# A nanobody against an archaeal exosome protein

The target was an exosome protein, or possibly one domain of it, from a Nitrososphaerota archaeon.

Target sequence: MAGNEIQSVEVSFFVHATEDESRLVRAVSSFFSLSEPEVEALEGHFGNRISHVTFRVTREGAARLFSRIVALLSGEETVAILGDRGRNIDERGALYLRFSKQELLAGRLVLAENDPVRLKLKPRGYLKGDPATFYAARLGRHPH

The binder was a 112-residue nanobody, numbered sequentially here rather than by an antibody scheme.

Starting sequence: EVQLVESGGGLVQAGGSLRLSCVASGIMSDKVLYAWYRQPPGNERDWVATIVGNLKYYADSVKGRFTVSRDNAKNTLYLQMNSLEPEDTATYYCWDKDRAIWGQGTLVTVSS

Modelled complex:
């Protein structure tokens, strides 16, 4: 009922030489209902291949994705996100969420810091007031 | 099957105070997000306040006047409402995010 307030979501992660890229891309794409990614080939310190995978979702798709994430986050995860606002919310109101690649392969959405699937959510326009209050109101919302 | 039951609503003059209670039939936890919402007559539910762990957040319209708190021993969520204005007239609901349940609501009417 409240209008869509998230303009875009960027989902990104690295694929290391020992990981199955197609499996990870499928799992992340399927879990978040994403389309085709951009894949950038990189090289590590020892010449090993690393892929940087990025999905971008805008407009109505971004709003739907945000609503789904909100529905899946527990109160405990919400405490973790809002409690470290300097790490998770920037001054322009973008929200950064970091989830376990391994748990996503198992179909579960679990916060993680090491080698995560990162989501960057950008709000529509400039947020007035405290961005943490903006997200507190929305992270607890019932998805009617 | 956990239920939430709000109470403490009523008629109060502008400038007055009320304390709403939301009693849960199950265990409340610091790890659960609880919120107060309100629905003014003829309008949609508006967010009022959130408590999760020791974090508390308030809508701008109530900040400084309303305080949310939780007493886990009593399985009760509170909303202390001070300096009430006629615009605060609404049915107030508590919300448990993790269980995805609402209470039945308690009506607050603020007269001028």
């Amino acid at each position: 009922m409240a209008g869509n307030e998230i303009q875009s979501v960027e989902v990104s992660f690295f694929v290391h030489a020992t990981e199955d890229e197609s499996r990870l891309v499928r799992a992340v794409s399927s879990f978040f209902s994403l389309s085709e990614p951009e894949v950038e080939a990189l090289e590590g310190h020892f010449g090993n291949r690393i892929s940087h995978v990025t999905f971008r979702v805008t407009r109505e798709g971004a709003a739907r994705l945000f609503s789904r994430i909100v529905a899946l986050l527990s109160g405990e995860e919400t405490v973790a996100i809002l409690g470290d606002r300097g790490r998770n919310i920037d001054e322009r109101g973008a929200l950064y969420l970091r989830f376990s690649k391994q748990e996503l392969l198992a179909g579960r959405l679990v916060l993680a810091e090491n080698d995560p699937v990162r989501l960057k959510l950008k709000p529509r326009g400039y947020l007035k007031g405290d961005p943490a209050t903006f997200y507190a109101a929305r992270l607890g919302r019932h998805p009617h | 099957e956990v239920q939430l039951v709000e109470s403490g609503g009523g008629l109060v003059q502008a400038g007055g105070s009320l304390r709403l209670s939301c009693v849960a039939s199950g265990i409340m936890s610091d790890k659960v997000l609880y919120a107060w919402y309100r629905q003014p007559p003829g309008n949609e539910r508006d967010w009022v306040a959130t408590i999760v762990g020791n974090l508390k957040y308030y809508a701008d319209s109530v900040k400084g006047r309303f305080t949310v708190s939780r007493d886990n021993a009593k399985n009760t969520l509170y909303l202390q409402m001070n300096s009430l204005e006629p615009e605060d007239t609404a049915t107030y609901y508590c919300w448990d995010k993790d269980r995805a349940i609402w209470g039945q609501g308690t009506l607050v009417t603020v007269s001028s």

The site was largely helical and spanned two stretches of the target, V70 to R85 and A132 to H142, with L73, S74, R141 and H142 in loops. All structures and outcomes here were computed, and none was measured at the bench.

## Across the three CDRs

The first design carried T50V/Y57R, both in CDR2. The binder's T50 had only grazed target A136, while Y57 lay against L82, A132, T133 and A136. In terms of predicted binding, the pair was a step backward from the starting design, which remained the running best. No reliable placement on the target emerged. A charged, flexible arginine may have been a poor substitute for a ring on this mostly nonpolar patch, but its effect could not be separated from that of T50V.

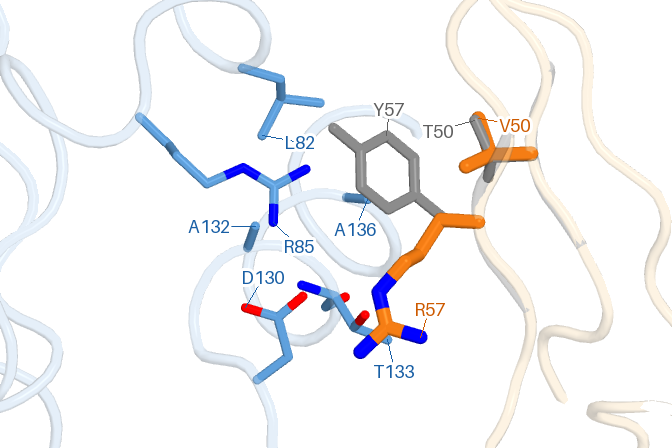
T50V/Y57R laid onto the earlier design's pose, with old side chains in gray, new ones in orange, and target residues including L82, A132, T133 and A136 in blue. Throughout, dashed lines are the polar contacts of just the one model drawn; the text goes by what most predictions agree on, which may be fewer bonds.

D30N changed a CDR1 residue that had no lasting contact with the target. The variant looked like a better binder than the running best in the prediction, and was carried forward. N30 made no lasting contact either, so the contacts did not explain the gain. Removing a negative charge may have helped indirectly.

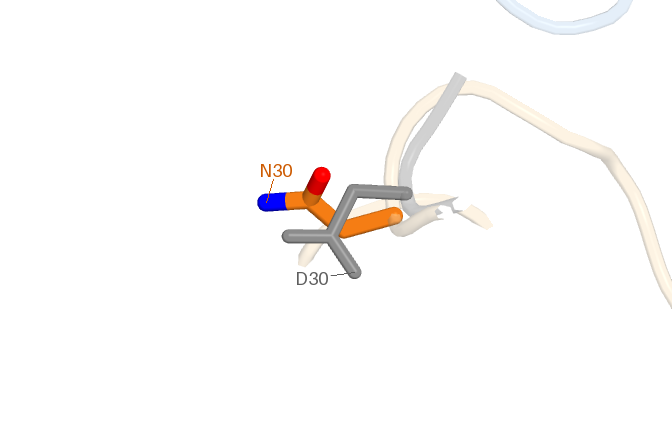
D30N, with no target residue close enough to be drawn.

K97L replaced a CDR3 lysine that hydrogen-bonded to the backbone of target V70 and L73 and rested against L139 and G140. Relative to the running best, it was predicted to strongly disfavor complex formation. The binder's position became uncertain. Lysine can donate hydrogen bonds to backbone carbonyls at the end of a long reach, and leucine's inability to do so was the likely cause.

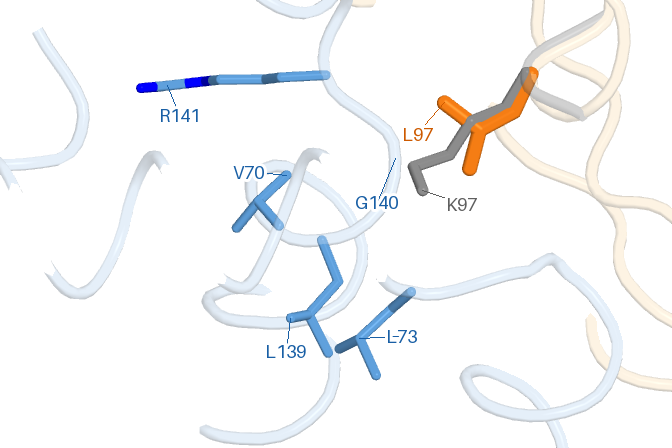
K97L laid onto the earlier design's pose, near target V70, L73, L139 and G140.

G53S added a side chain in CDR2, where glycine had just brushed target V79. It left the binder's modelled hold on the target looser than that of the running best. S53 did settle against V79, but other contacts shifted: the hydrogen bond to the target's G140 backbone passed from binder W95 to Y37, W95 leaned on G140 and R141, and K97 lost its packing with L139. Even a small addition here may have nudged the whole binder.

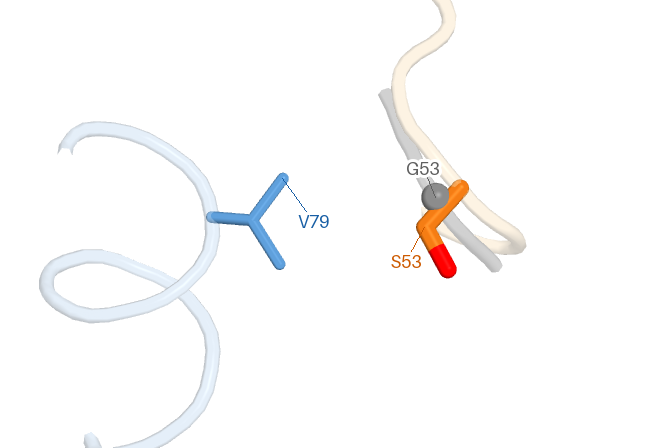
G53S beside target V79.

Next came L33P/Y57L. In CDR1, L33 had contacted target T78 and G140, while Y57 covered L82, A132 and A136. For predicted binding, this was a large step backward from the running best, and no dependable complex was obtained. Proline could have distorted the backbone, or leucine could have covered the patch less well than a ring. Neither change was tried alone.

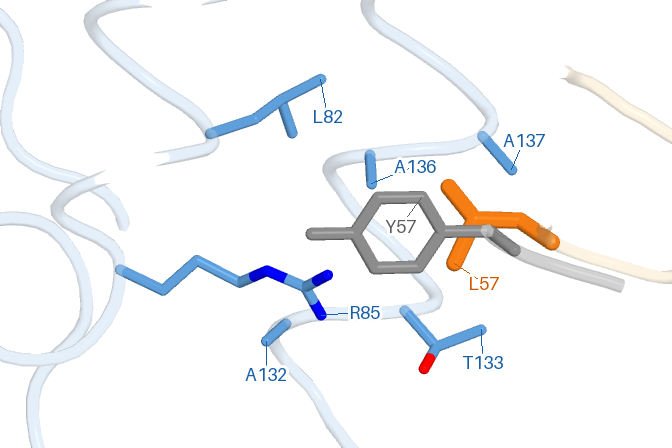
The Y57L change of this pair, among target L82, A132, T133 and A136.

## CDR2 against the helices

V52L enlarged a binder residue that sat against target G75 and V79. The variant looked like a much worse binder than the running best in the model, which could not place it with confidence. Glycine lets a partner come close to a helix, so the space here was probably too shallow for leucine.

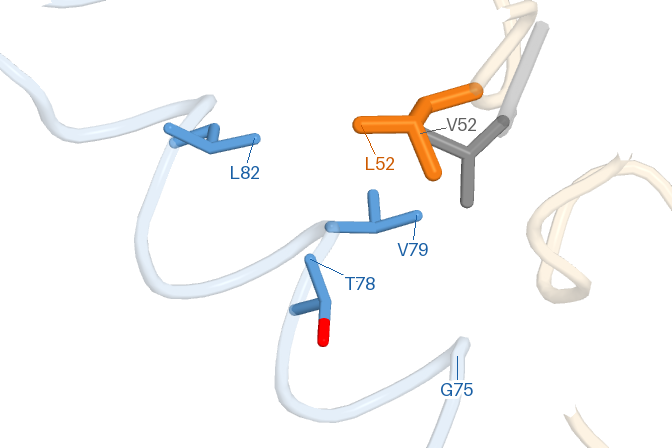
V52L near target G75, T78, V79 and L82.

Y57F removed the hydroxyl from the binder ring lying on target L82, A132 and A136. Relative to the running best, it seemed to favor the computed complex, and it joined D30N in the new running best. F57 touched the same residues. The hydroxyl had shown no hydrogen bond to the target, so phenylalanine plausibly kept the useful packing while sparing a polar group from a greasy surface.

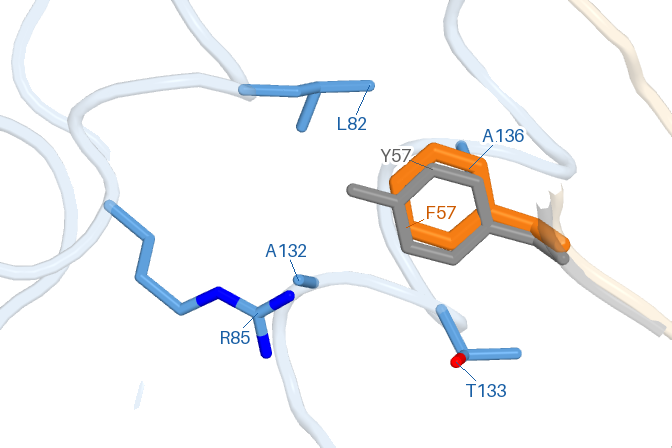
Y57F against target L82, A132, T133 and A136.

L55M changed a binder residue whose contact was with target L82. It left the predicted hold about as it was, and the running best stayed unchanged. M55 reached V79 and G83 as well as L82. The wider contact brought no clear benefit, perhaps because ordering a flexible methionine offset it.

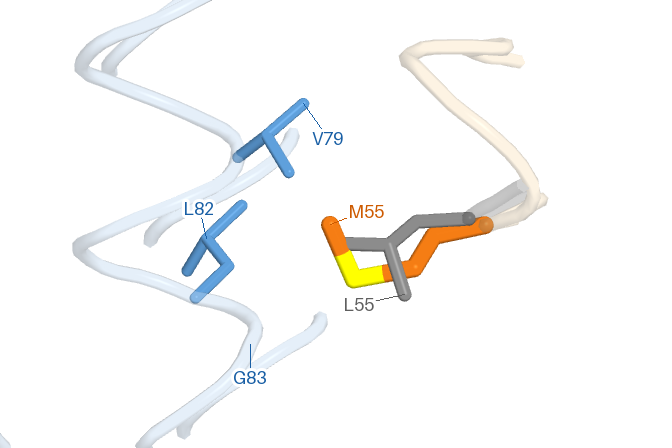
L55M alongside target V79, L82 and G83.

## CDR1 and CDR2 around target G75 to G83

K31Q altered a CDR1 residue that lay against target E76 and shared a backbone-to-backbone hydrogen bond with it. In terms of expected binding, it was a major step backward from the running best. The model found no convincing arrangement for the complex. Glutamine could in principle keep the backbone bond, which suggested that the lysine side chain mattered, possibly through its charge near the acidic E76.

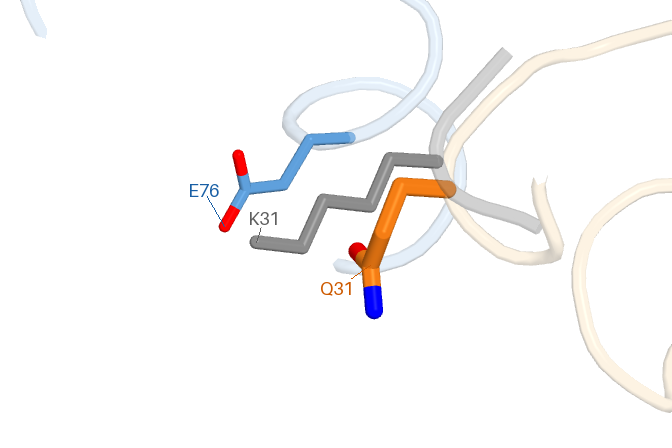
K31Q next to target E76.

V52T swapped a methyl for a hydroxyl on the binder residue facing target G75 and V79. This variant was predicted to be a far worse binder than the running best. T52 kept V79 but lost G75, and in CDR3, K97 no longer packed against V70, nor D98 against S74. Threonine has nearly the shape of valine, so polarity was the likely problem. Together with V52L, this suggested a spot that needed something both small and nonpolar.

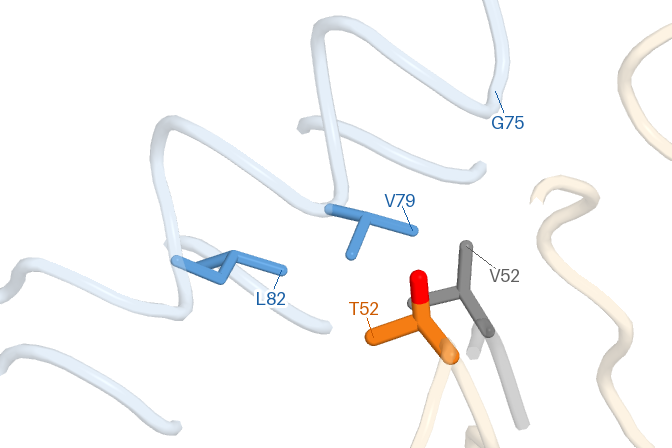
V52T near target G75, V79 and L82.

L33I/T50Y combined changes at binder L33, which touched target T78 and G140, and T50, which scarcely reached A136. Relative to the running best, the pair seemed to strongly disfavor complex formation in the prediction.

New contacts were nonetheless plentiful. I33 added G75, while Y50 hydrogen-bonded to the backbone of A136 and G140 and lay against those residues, A137 and R141. Binder Y37 engaged H142, and W47 moved from T133 toward R141. However, F57 lost A132, and W95 lost its bond to G140. The bulky tyrosine may have levered the binder out of its earlier fit, though L33I could have shared the blame.

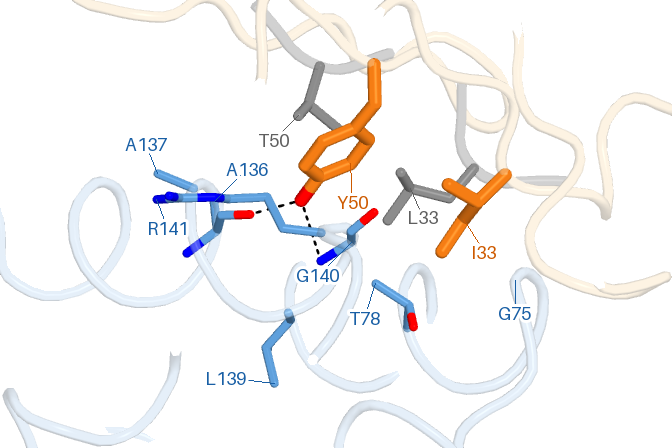
L33I/T50Y among target G75, T78, A136, A137, G140 and R141.

L55I put an isomer in place of the binder leucine touching target L82. It left the computed hold much looser than that of the running best, with no trustworthy docking position. Since leucine and methionine were both tolerated, isoleucine's branch next to the backbone may have strained the CDR2 turn or crowded the helix.

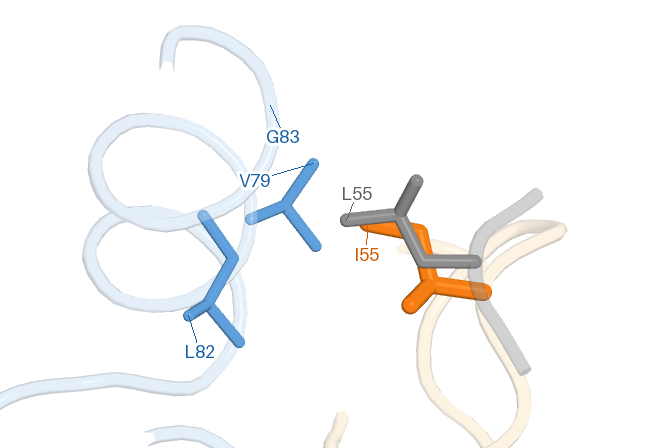
L55I near target V79, L82 and G83.

L33N/L55M again changed the binder leucines that met target T78 and G140, and L82, respectively. In terms of predicted binding, the pair was an improvement over the running best, and both changes were carried forward. N33 only skimmed G75, T78, L139 and G140, while M55 again spanned V79, L82 and G83. Binder V52 gained T78 and F57 gained T133, although K97 lost a hydrogen bond to the L139 backbone.

L55M alone had been neutral, so the gain appeared to need L33N, either by itself or in concert with methionine. A slightly smaller residue at 33 may have let CDR2 settle closer.

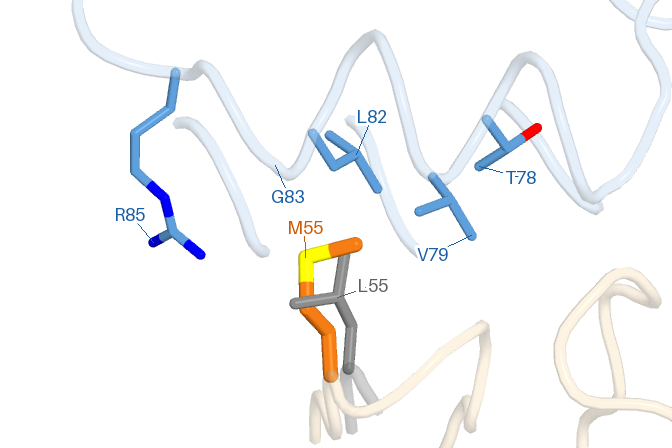
The L55M change of this pair, near target T78, V79, L82 and G83.

## CDR3 and the CDR2 ring

K97G removed the binder side chain that bonded to the backbone of target V70 and L73 and touched V70 and G140. The variant looked like a far worse binder than the running best in the model, and its placement was unresolved. Leucine had also fared badly here, and the simplest shared explanation was loss of the lysine's hydrogen bonds.

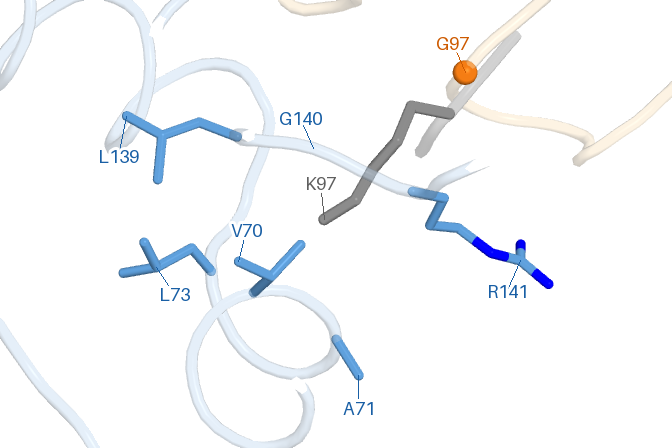
K97G near target V70, L73, L139 and G140.

F57W enlarged the binder ring resting on target L82, A132, T133 and A136. Relative to the running best, it was expected to sharply disfavor the complex, and no credible binding position was found. The patch had accepted tyrosine and phenylalanine, so the wider indole was probably too large.

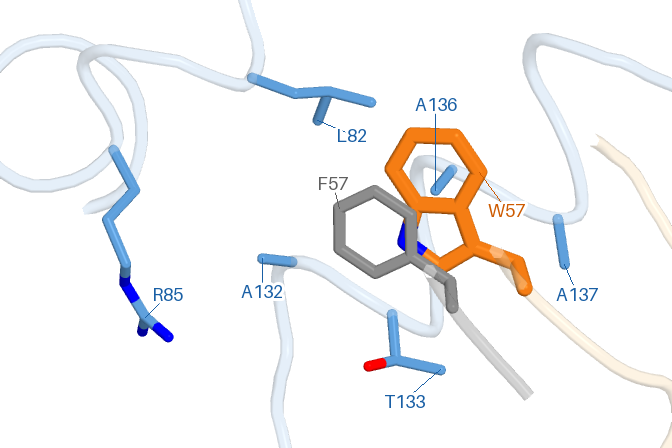
F57W among target L82, R85, A132, T133 and A136.

## What the target wants

The best design overall was D30N/L33N/L55M/Y57F. It was predicted to bind far better than the start, with moderate confidence in the modelled interface.

Final sequence: EVQLVESGGGLVQAGGSLRLSCVASGIMSNKVNYAWYRQPPGNERDWVATIVGNMKFYADSVKGRFTVSRDNAKNTLYLQMNSLEPEDTATYYCWDKDRAIWGQGTLVTVSS

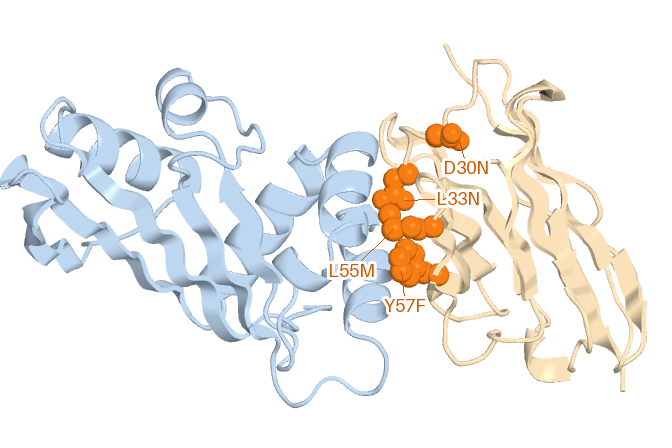
The final complex, with the target in pale blue, the binder in pale orange and the side chains that differ from the start as orange spheres.

The predictions favored closely fitted nonpolar CDR2 side chains against the target's helices: valine at 52 against G75 and T78, methionine or leucine at 55 against L82, and phenylalanine at 57 over L82, A132, T133 and A136. They also favored lysine at 31 beside E76, and lysine at 97 bonding to the backbone of V70 and L73. Asparagine was preferred at 30 and, alongside M55, at 33. Binder W47, W95, D98 and W102 completed the interface but were never varied.

The predictions argued against replacing either lysine, adding bulk or polarity at 52, putting serine at 53, branching near the backbone at 55, or widening the ring at 57. Changes at 50 came only in pairs that fared worse, leaving threonine as the cautious choice. Extra contacts alone were a poor guide, especially when they displaced existing ones.